Substitutions in a minibinder designed against UPF0398 protein BH1768

Target, BH1768 from Bacillales (possibly a single domain of the protein): MKVITLTGYKAHELGIFSHNHRGITYIKKAFEQQILALIEEGVEWFLISGQLGVELWAAEVVIKLKQTHPHIQLAVLTPFLEQESQWQEASRKKYHDILEAADFVDSITKRPYEGPAQLRLKNEYLVQKSDGLLVLYDEDKPGSPSYYLEVAKKRQQQEPYDIRLITPHDLEWIAQEDEMNDSVDIDNL

Starting minibinder, 85 residues: MRRITSERDLEEEQDMILDAIRDVLRDEDDGGAERLRAVLAPAIERSLGSPEFRAIILRVLRERGPPGAYERAQRAYARALARRR

Folding the sequences together gives this model.
């Protein structure tokens, strides 16, 4: 197992509208734990499509871990050219910083946005080009990750493909552990 | 942690909301209408205190939204503002 696609909800699907939201910290910790385990299993490449939310936060974790694990690599495989063109400046800057730090950047369709078929092709391509999927997903709250999972489960029926979930329980455990380590009472802030 | 503590924090929230709305409006698949409603509900609630930001959201929906989205958003704002009083 050499190549893992990283994905999950978009920020708005999680109700996250701040770059300082505490949930981002918990999500990144959960991804870090799973990414470290995958590195131990021999994973070398991590793939994202560059969508806002979990994918970019997970990419930040990969970039951080490259400092202690210099052999791991990040690829950004976008569904179309200039996917960030309509984003606000802060989002574009964070995206461009990730692209600059990535080891490989390319566009799957090599054209500007033309329609949702490009998004479906992106999901198929990222599953096809990886050995597994690490995904933040809650089965009780379907959203954008369900499209990746549909493709991944279909591949898994025909050949080995690893699907690893980060779940609400994993996030709750990390949040509970973080609050136990935090000596500051939230009410006193 | 979810509190708006400065003008910069408010601007960041507004930017992320606009990015979410624009991203959902671009995606035009079978779930597009549902995803738009899901992002608009918190967006409307978080823009009640800013007539300027509300106007930006309504303009984006008028220019880029599916049929009826602008009018539904106007009604949602009216209901939400009435509840605040």
């Amino acid at each position: 197992m050499k190549v893992i696609t990283l994905t999950g909800y978009k920020a708005h699907e999680l109700g996250i509208f701040s770059h300082n939201h505490r949930g981002i910290t918990y999500i990144k910790k959960a991804f870090e734990q799973q990414i470290l385990a995958l590195i131990e299993e021999g994973v070398e490449w991590f793939l994202i499509s560059g969508q806002l939310g979990v994918e970019l936060w997970a990419a930040e974790v990969v970039i951080k871990l490259k400092q202690t694990h210099p052999h791991i690599q990040l690829a950004v495989l976008t569904p179309f050219l200039e996917q960030e063109s309509q984003w606000q400046e802060a989002s574009r800057k964070k995206y461009h910083d990730i692209l600059e730090a990535a080891d490989f950047v390319d566009s799957i369709t090599k054209r500007p946005y033309e329609g949702p078929a490009q998004l479906r092709l992106k999901n198929e391509y990222l599953v096809q080009k990886s050995d597994g999927l690490l995904v933040l997903y809650d089965e009780d709250k379907p959203g954008s990750p369900s499209y990746y999972l549909e493709v991944a489960k279909k591949r898994q029926q025909q050949e080995p493909y690893d699907i690893r979930l980060i779940t609400p329980h994993d996030l709750e455990w990390i949040a509970q552990e973080d609050e136990m380590n935090d000596s500051v009472d939230i009410d006193n802030l | 942690m979810r509190r708006i503590t400065s003008e910069r924090d408010l601007e960041e929230e507004q930017d992320m909301i606009l990015d979410a709305i624009r991203d959902v409006l671009r995606d035009e698949d079978d779930g597009g209408a549902e995803r738009l409603r899901a992002v608009l509900a918190p967006a409307i609630e978080r823009s009640l205190g800013s007539p300027e930001f509300r106007a930006i959201i309504l303009r984006v929906l008028r220019e880029r939204g599916p049929p009826g989205a602008y009018e539904r958003a106007q009604r949602a704002y009216a209901r939400a503002l009435a509840r605040r009083r």

The site comprised helices and loops of the target, approached mainly by binder helix 1. Binder E12, M16, I17 and A20 lay along the target segment from H12 to H19, while binder D19 sat against target L52, W87 and Q88. Binder D23 and D27 formed salt bridges with target K10, and binder R26 and E28 reached target Y113 and P116, respectively. Binder helix 2 also rested against target H12 and F17.

All structures and binding effects described here were predicted by computation, not measured. Each variant was made from, and compared with, the best design up to that point, termed the parent.

(1) M16->F + L48->P ranked worse than the starting design. In the parent, binder M16 in helix 1 lay against the target loop from I16 to H19, whereas binder L48 occupied a loop with no stable target contact. The variant could not be placed reliably on the target. A rigid ring may have fitted poorly at position 16, or proline may have strained the binder loop; the effects were not separated.

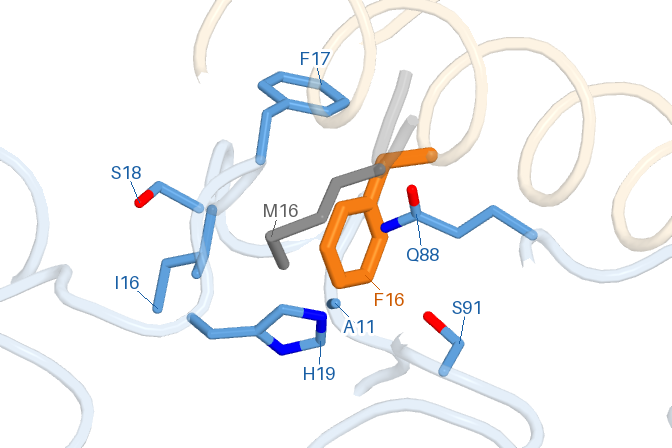
M16->F, with the old side chain in gray, the new one in orange and target residues, including I16, F17, S18 and H19, in blue. The close-ups each come from a single predicted structure, whose polar contacts are dashed; the description keeps to bonds found in a majority of the models.

(2) V24->I + E28->G + D30->P ranked far better and became the parent. In binder helix 1, V24 had only grazed target H12, and the larger isoleucine packed against it. In the following binder loop, G28 gave up the contact of E28 with target P116, and P30 brushed target Y147, where D30 had had no regular partner. Binder E12 gained hydrogen bonds to target S18 and the H19 backbone, while binder P42 and R46 left target F17. Fuller packing and a loop reshaped by glycine and proline were both plausible contributors.

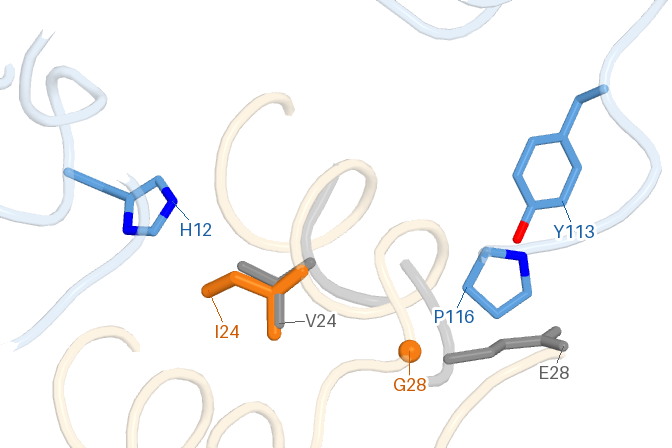
E28->G and V24->I, shown with target H12, Y113 and P116.

(3) E12->R + D19->M + I24->K was predicted to be severely damaging. All three positions lay in binder helix 1, where E12 had bonded to target S18 and H19, D19 had bonded to target S91 and the Q88 backbone, and I24 had covered target H12. No dependable complex emerged. Methionine was unlikely to replace the aspartate's hydrogen bonds, and lysine put a charge at a packing position, but the individual costs remained unknown.

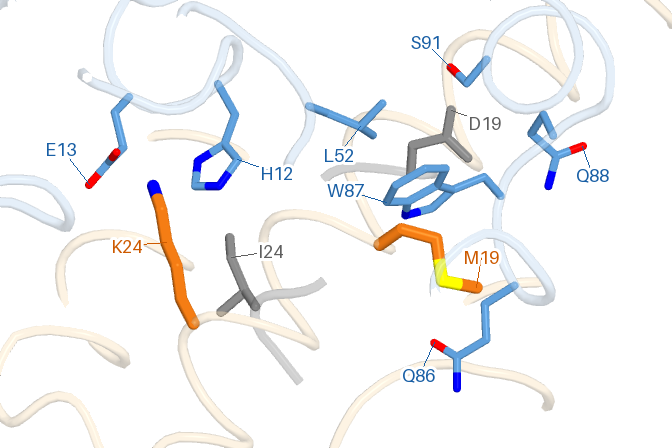
D19->M and I24->K, overlaid on the parent's pose, with target H12, L52, W87, Q88 and S91.

(4) M16->F alone ranked far worse than the parent. Binder M16 had fitted against target F17, S18 and H19, and with phenylalanine the binder's position became uncertain. Since both side chains are hydrophobic, the likely problem was shape: methionine can bend to follow a loop, as a flat ring cannot.

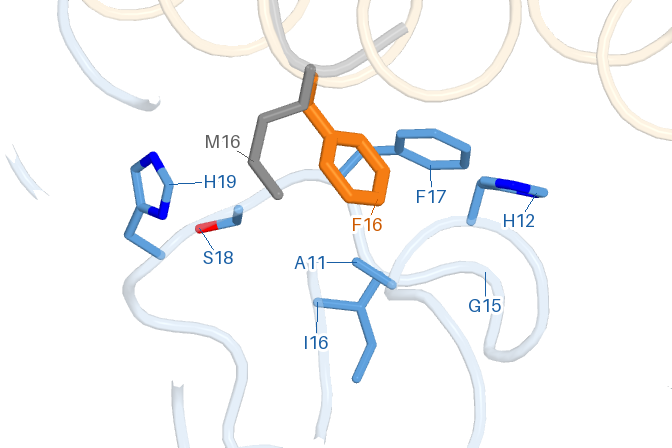
M16->F, superimposed on the parent's pose, beside target I16, F17, S18 and H19.

(5) With R72->E, the design ranked worse. Neither residue at this position in binder helix 4 made a lasting target contact. Nevertheless, binder E12 lost its hydrogen bond to target S18, and binder R35 lost a salt bridge with target E13. The charge reversal may have acted indirectly, but the contacts did not show how.

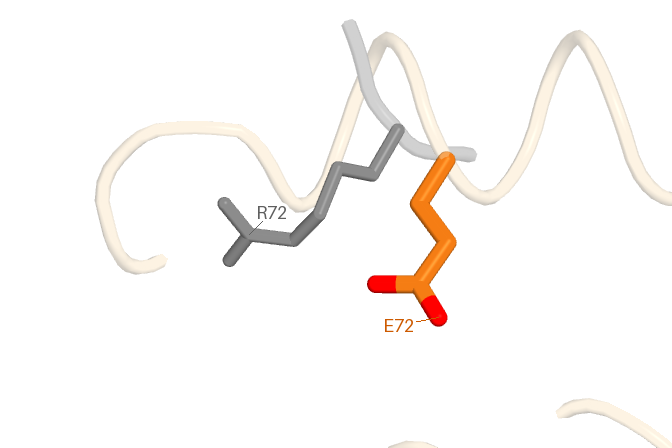
R72->E, with no target residue near enough to be drawn.

(6) A20->M was predicted to be strongly damaging. Binder A20, in helix 1, had sat directly against target H12, and the variant had no well-defined placement. An alanine in contact implies closely apposed surfaces, which probably left no room for a long side chain.

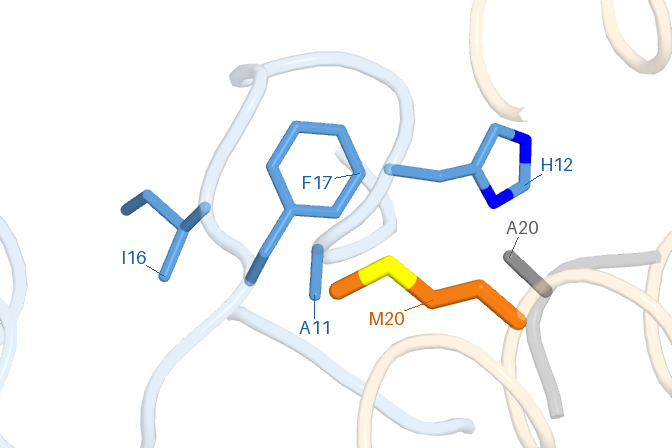
A20->M, with target A11, H12, I16 and F17.

(7) M16->A ranked far worse. It shortened the binder side chain that had reached target F17, S18 and H19, and no reliable bound arrangement was obtained. Together with variant 4, this suggested that the target loop called for both reach and flexibility, alanine being too short and phenylalanine too broad or stiff.

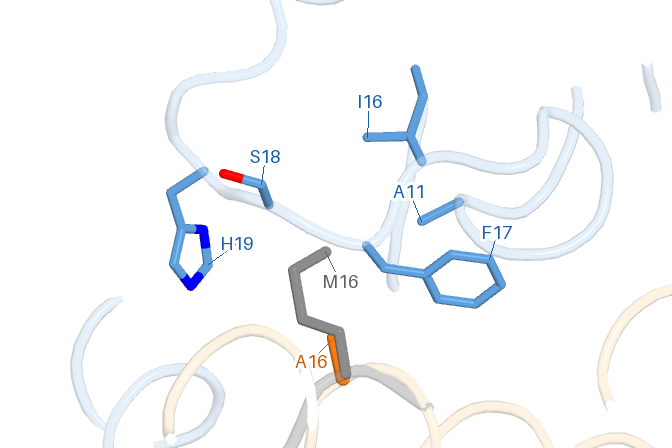
M16->A, alongside target A11 and I16 to H19.

(8) The pair D19->L + D27->T ranked far worse than the parent. Binder D19 had hydrogen-bonded to target S91 and the Q88 backbone, and D27, in the binder loop, had paired with target K10 and touched target L119. The variant's own contacts could not be assigned. Leucine resembles aspartate in shape but has no polar tip, and threonine cannot form a salt bridge, so either loss could have been responsible.

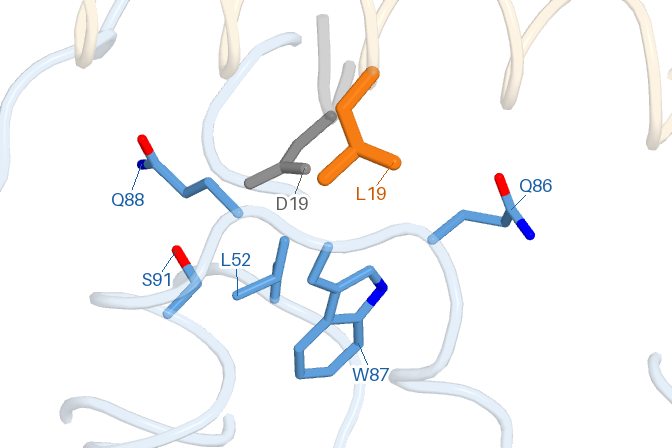
D19->L, with target L52, Q86, W87, Q88 and S91.

(9) R8->K was predicted to be tolerated, ranking about level with the parent, and was not carried forward. Neither side chain at this position in binder helix 1 engaged the target consistently. The exchange also preserved the positive charge, in keeping with the neutral result.

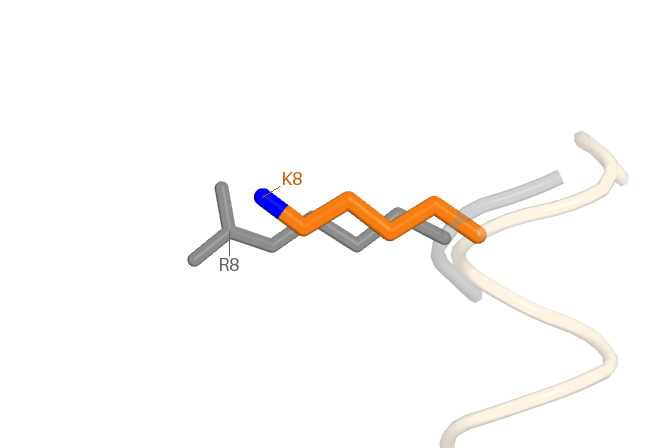
R8->K, with no target residue close enough to appear.

(10) R22->Y + R26->W + R64->W was predicted to be highly damaging. In binder helix 1, R22 had rested on target Q86, while R26 had lain against target F80 and Y113, bonding to the target Q83 backbone and, through its own backbone, to Y113. Binder R64, in helix 3, had only skimmed target Q86. The variant yielded no trustworthy complex. Bulky rings may have crowded a surface that flexible arginines could follow, although no single substitution could be blamed.

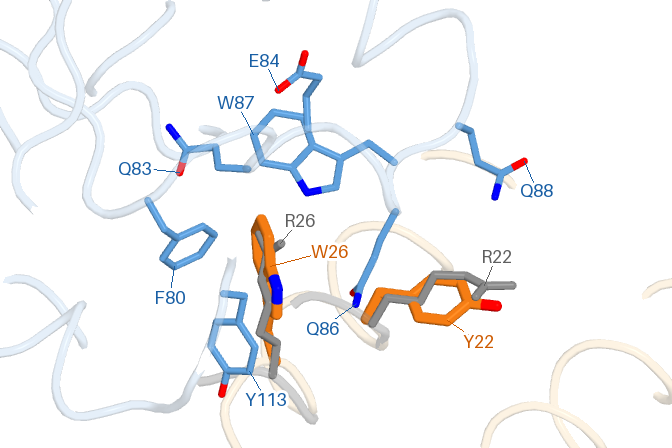
R26->W and R22->Y, laid over the parent's pose, with target F80, Q83, Q86 and Y113.

(11) D23->N + D29->H ranked far worse. In the parent, binder D23 in helix 1 had packed against and hydrogen-bonded to target W87, and binder loop residue D29 had done the same with target Y147. How the variant would sit was unresolved. Asparagine nearly matches aspartate in size, so lost charge or altered hydrogen bonding at position 23 was a possible cause, as was the histidine at position 29.

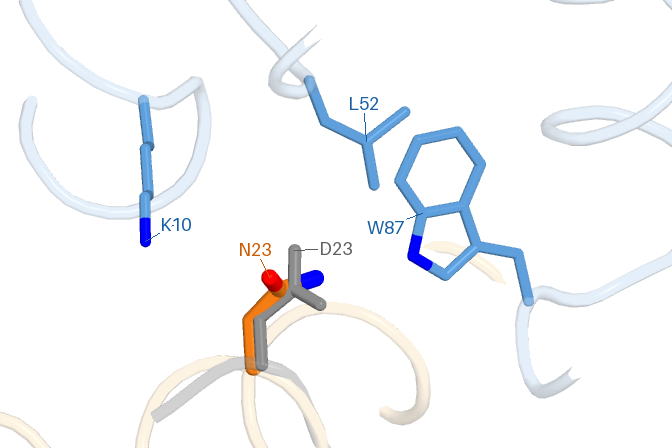
D23->N, with target K10, L52 and W87.

(12) The single substitution D27->I was predicted to be severely damaging. Binder D27 had formed a salt bridge with target K10 and contacted target L119, and the variant lacked a credible placement. Although isoleucine might suit a neighboring leucine, the charge pair appeared to matter more, a reading also compatible with variant 8.

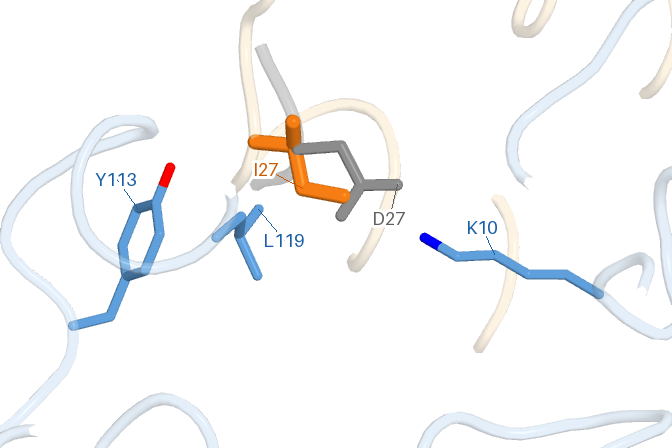
D27->I, near target K10, Y113 and L119.

(13) E12->K ranked about the same as the parent, which was retained. Binder E12 had hydrogen-bonded to target S18 and the H19 backbone, whereas the lysine merely brushed target F17. Binder V39 and P42 gained packing against target F17, and binder D29 lost its hydrogen bond to target Y147. The glutamate's bonds were apparently dispensable, or were offset by the new helix 2 contacts.

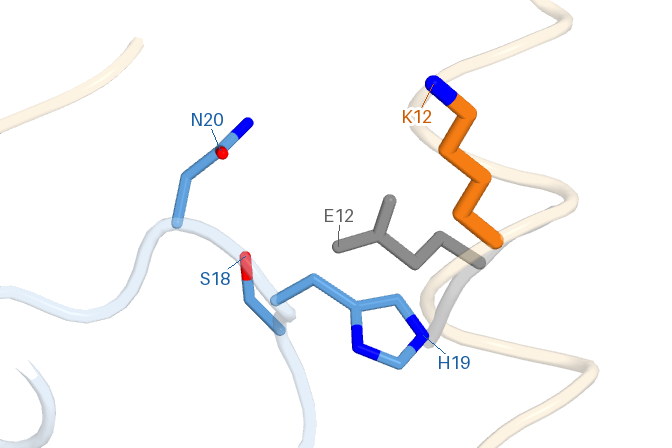
E12->K, with target S18, H19 and N20.

(14) E12->A + D23->G ranked far worse. The substitutions removed the binder side chains that had bonded to target S18 and H19 and to target W87, respectively, leaving the complex poorly defined. Because position 12 had tolerated lysine, D23->G was the likelier cause, particularly as glycine tends to destabilize helices. Neither substitution was tested alone, however.

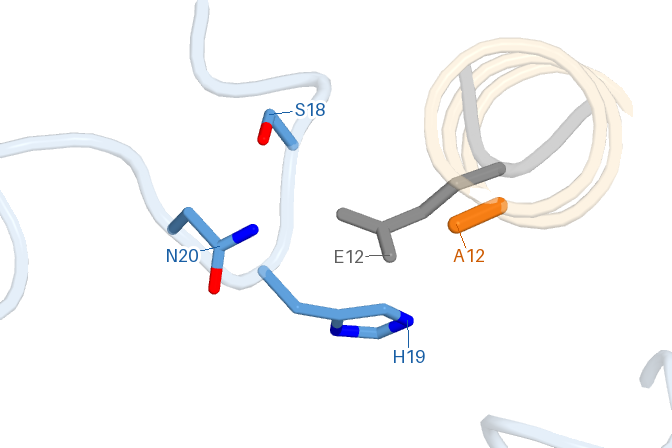
E12->A, beside target S18, H19 and N20.

(15) A20->L was predicted to be strongly damaging. The small binder side chain against target H12 gave way to a larger, branched one, and the binder could no longer be positioned with confidence. The similar result with methionine in variant 6 supported a limit on size at this position.

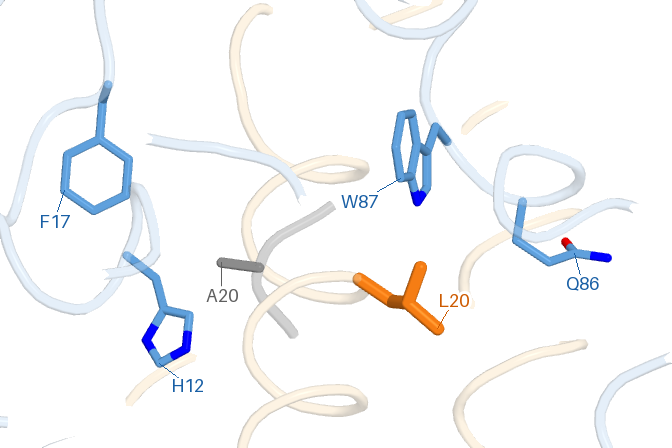
A20->L, with target H12, F17, Q86 and W87.

(16) D29->M + R64->H was predicted to be advantageous, and the variant became the parent. Binder D29 had touched and hydrogen-bonded to target Y147; methionine gave up that bond but packed across target G143, S144 and Y147. Binder H64 lacked the arginine's marginal contact with target Q86. Elsewhere, binder D23 gained packing and a hydrogen bond with target H12, and the binder D27 backbone bonded to target R120. Binder R26 lost its bond to target Q83, binder D27 its packing against target L119, and binder R35 its salt bridge with target E13. The methionine's broader contact was a plausible source of the gain, but its contribution was not isolated.

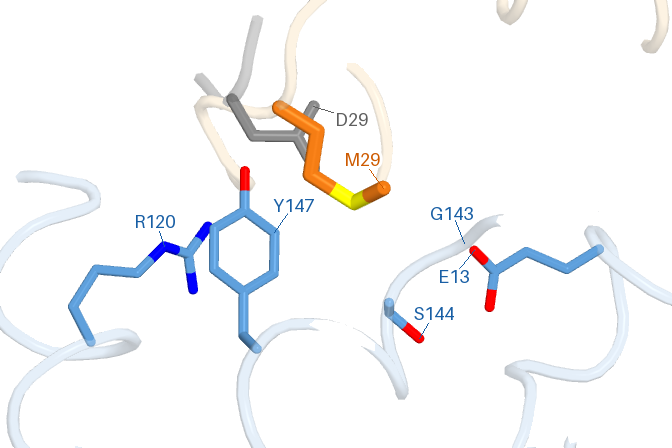
D29->M, with target E13, R120, G143, S144 and Y147.

(17) R22->N ranked far better and was kept. In this parent, R22 in binder helix 1 had only grazed target Q86, and the asparagine lightly touched target Q86 and W87. A shorter, neutral side chain may have been easier to accommodate, but these faint contacts did not explain so large a gain.

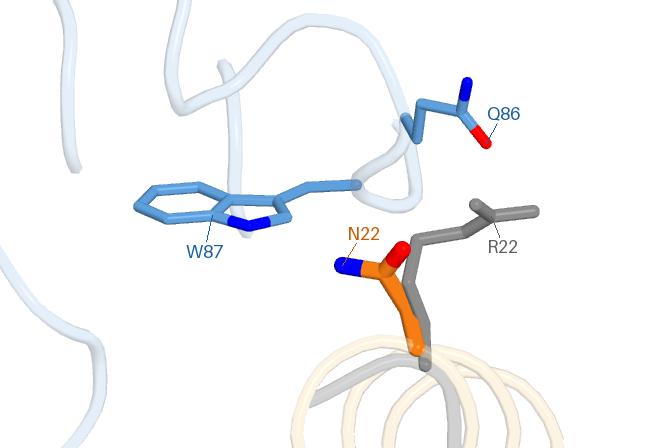
R22->N, with target Q86 and W87.

The best design overall was variant 17, carrying R22->N + V24->I + E28->G + D29->M + D30->P + R64->H. It ranked far better than the starting design, and its interface was predicted with confidence.

Final sequence: MRRITSERDLEEEQDMILDAINDILRDGMPGGAERLRAVLAPAIERSLGSPEFRAIILRVLREHGPPGAYERAQRAYARALARRR

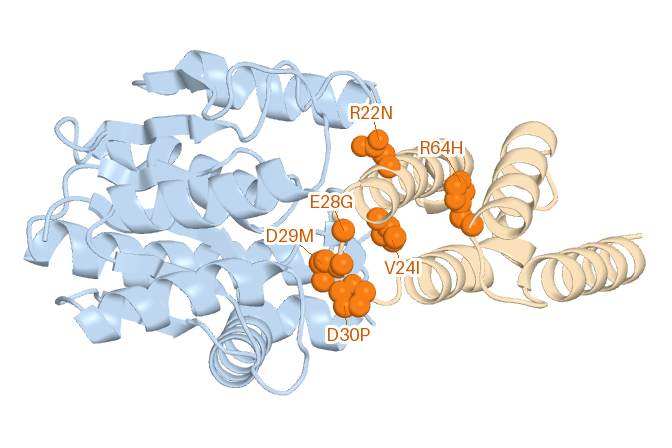
The whole final complex, with the target in pale blue, the binder in pale orange and side chains that differ from the start as orange spheres.

For this target, the predictions favored an interface carried by binder helix 1 and the following loop. They preferred flexible methionine at binder position 16 against target F17 to H19, and small alanine at position 20 against target H12. They also favored aspartates at binder positions 19 (facing target Q88 and S91), 23 (target K10 and H12) and 27 (target K10), although only the last was tested alone. Asparagine was much preferred to arginine at binder position 22. Binder I24 against target H12, M29 against target G143, S144 and Y147, and the flanking binder G28 and P30 were favored as parts of combined changes, while binder positions 8 and 12 accepted lysine. The predictions argued against phenylalanine or alanine at binder position 16, larger residues at 20, removal of the interface aspartates at 19, 23 and 27, aromatic residues introduced together at 22, 26 and 64, and charge reversal at 72.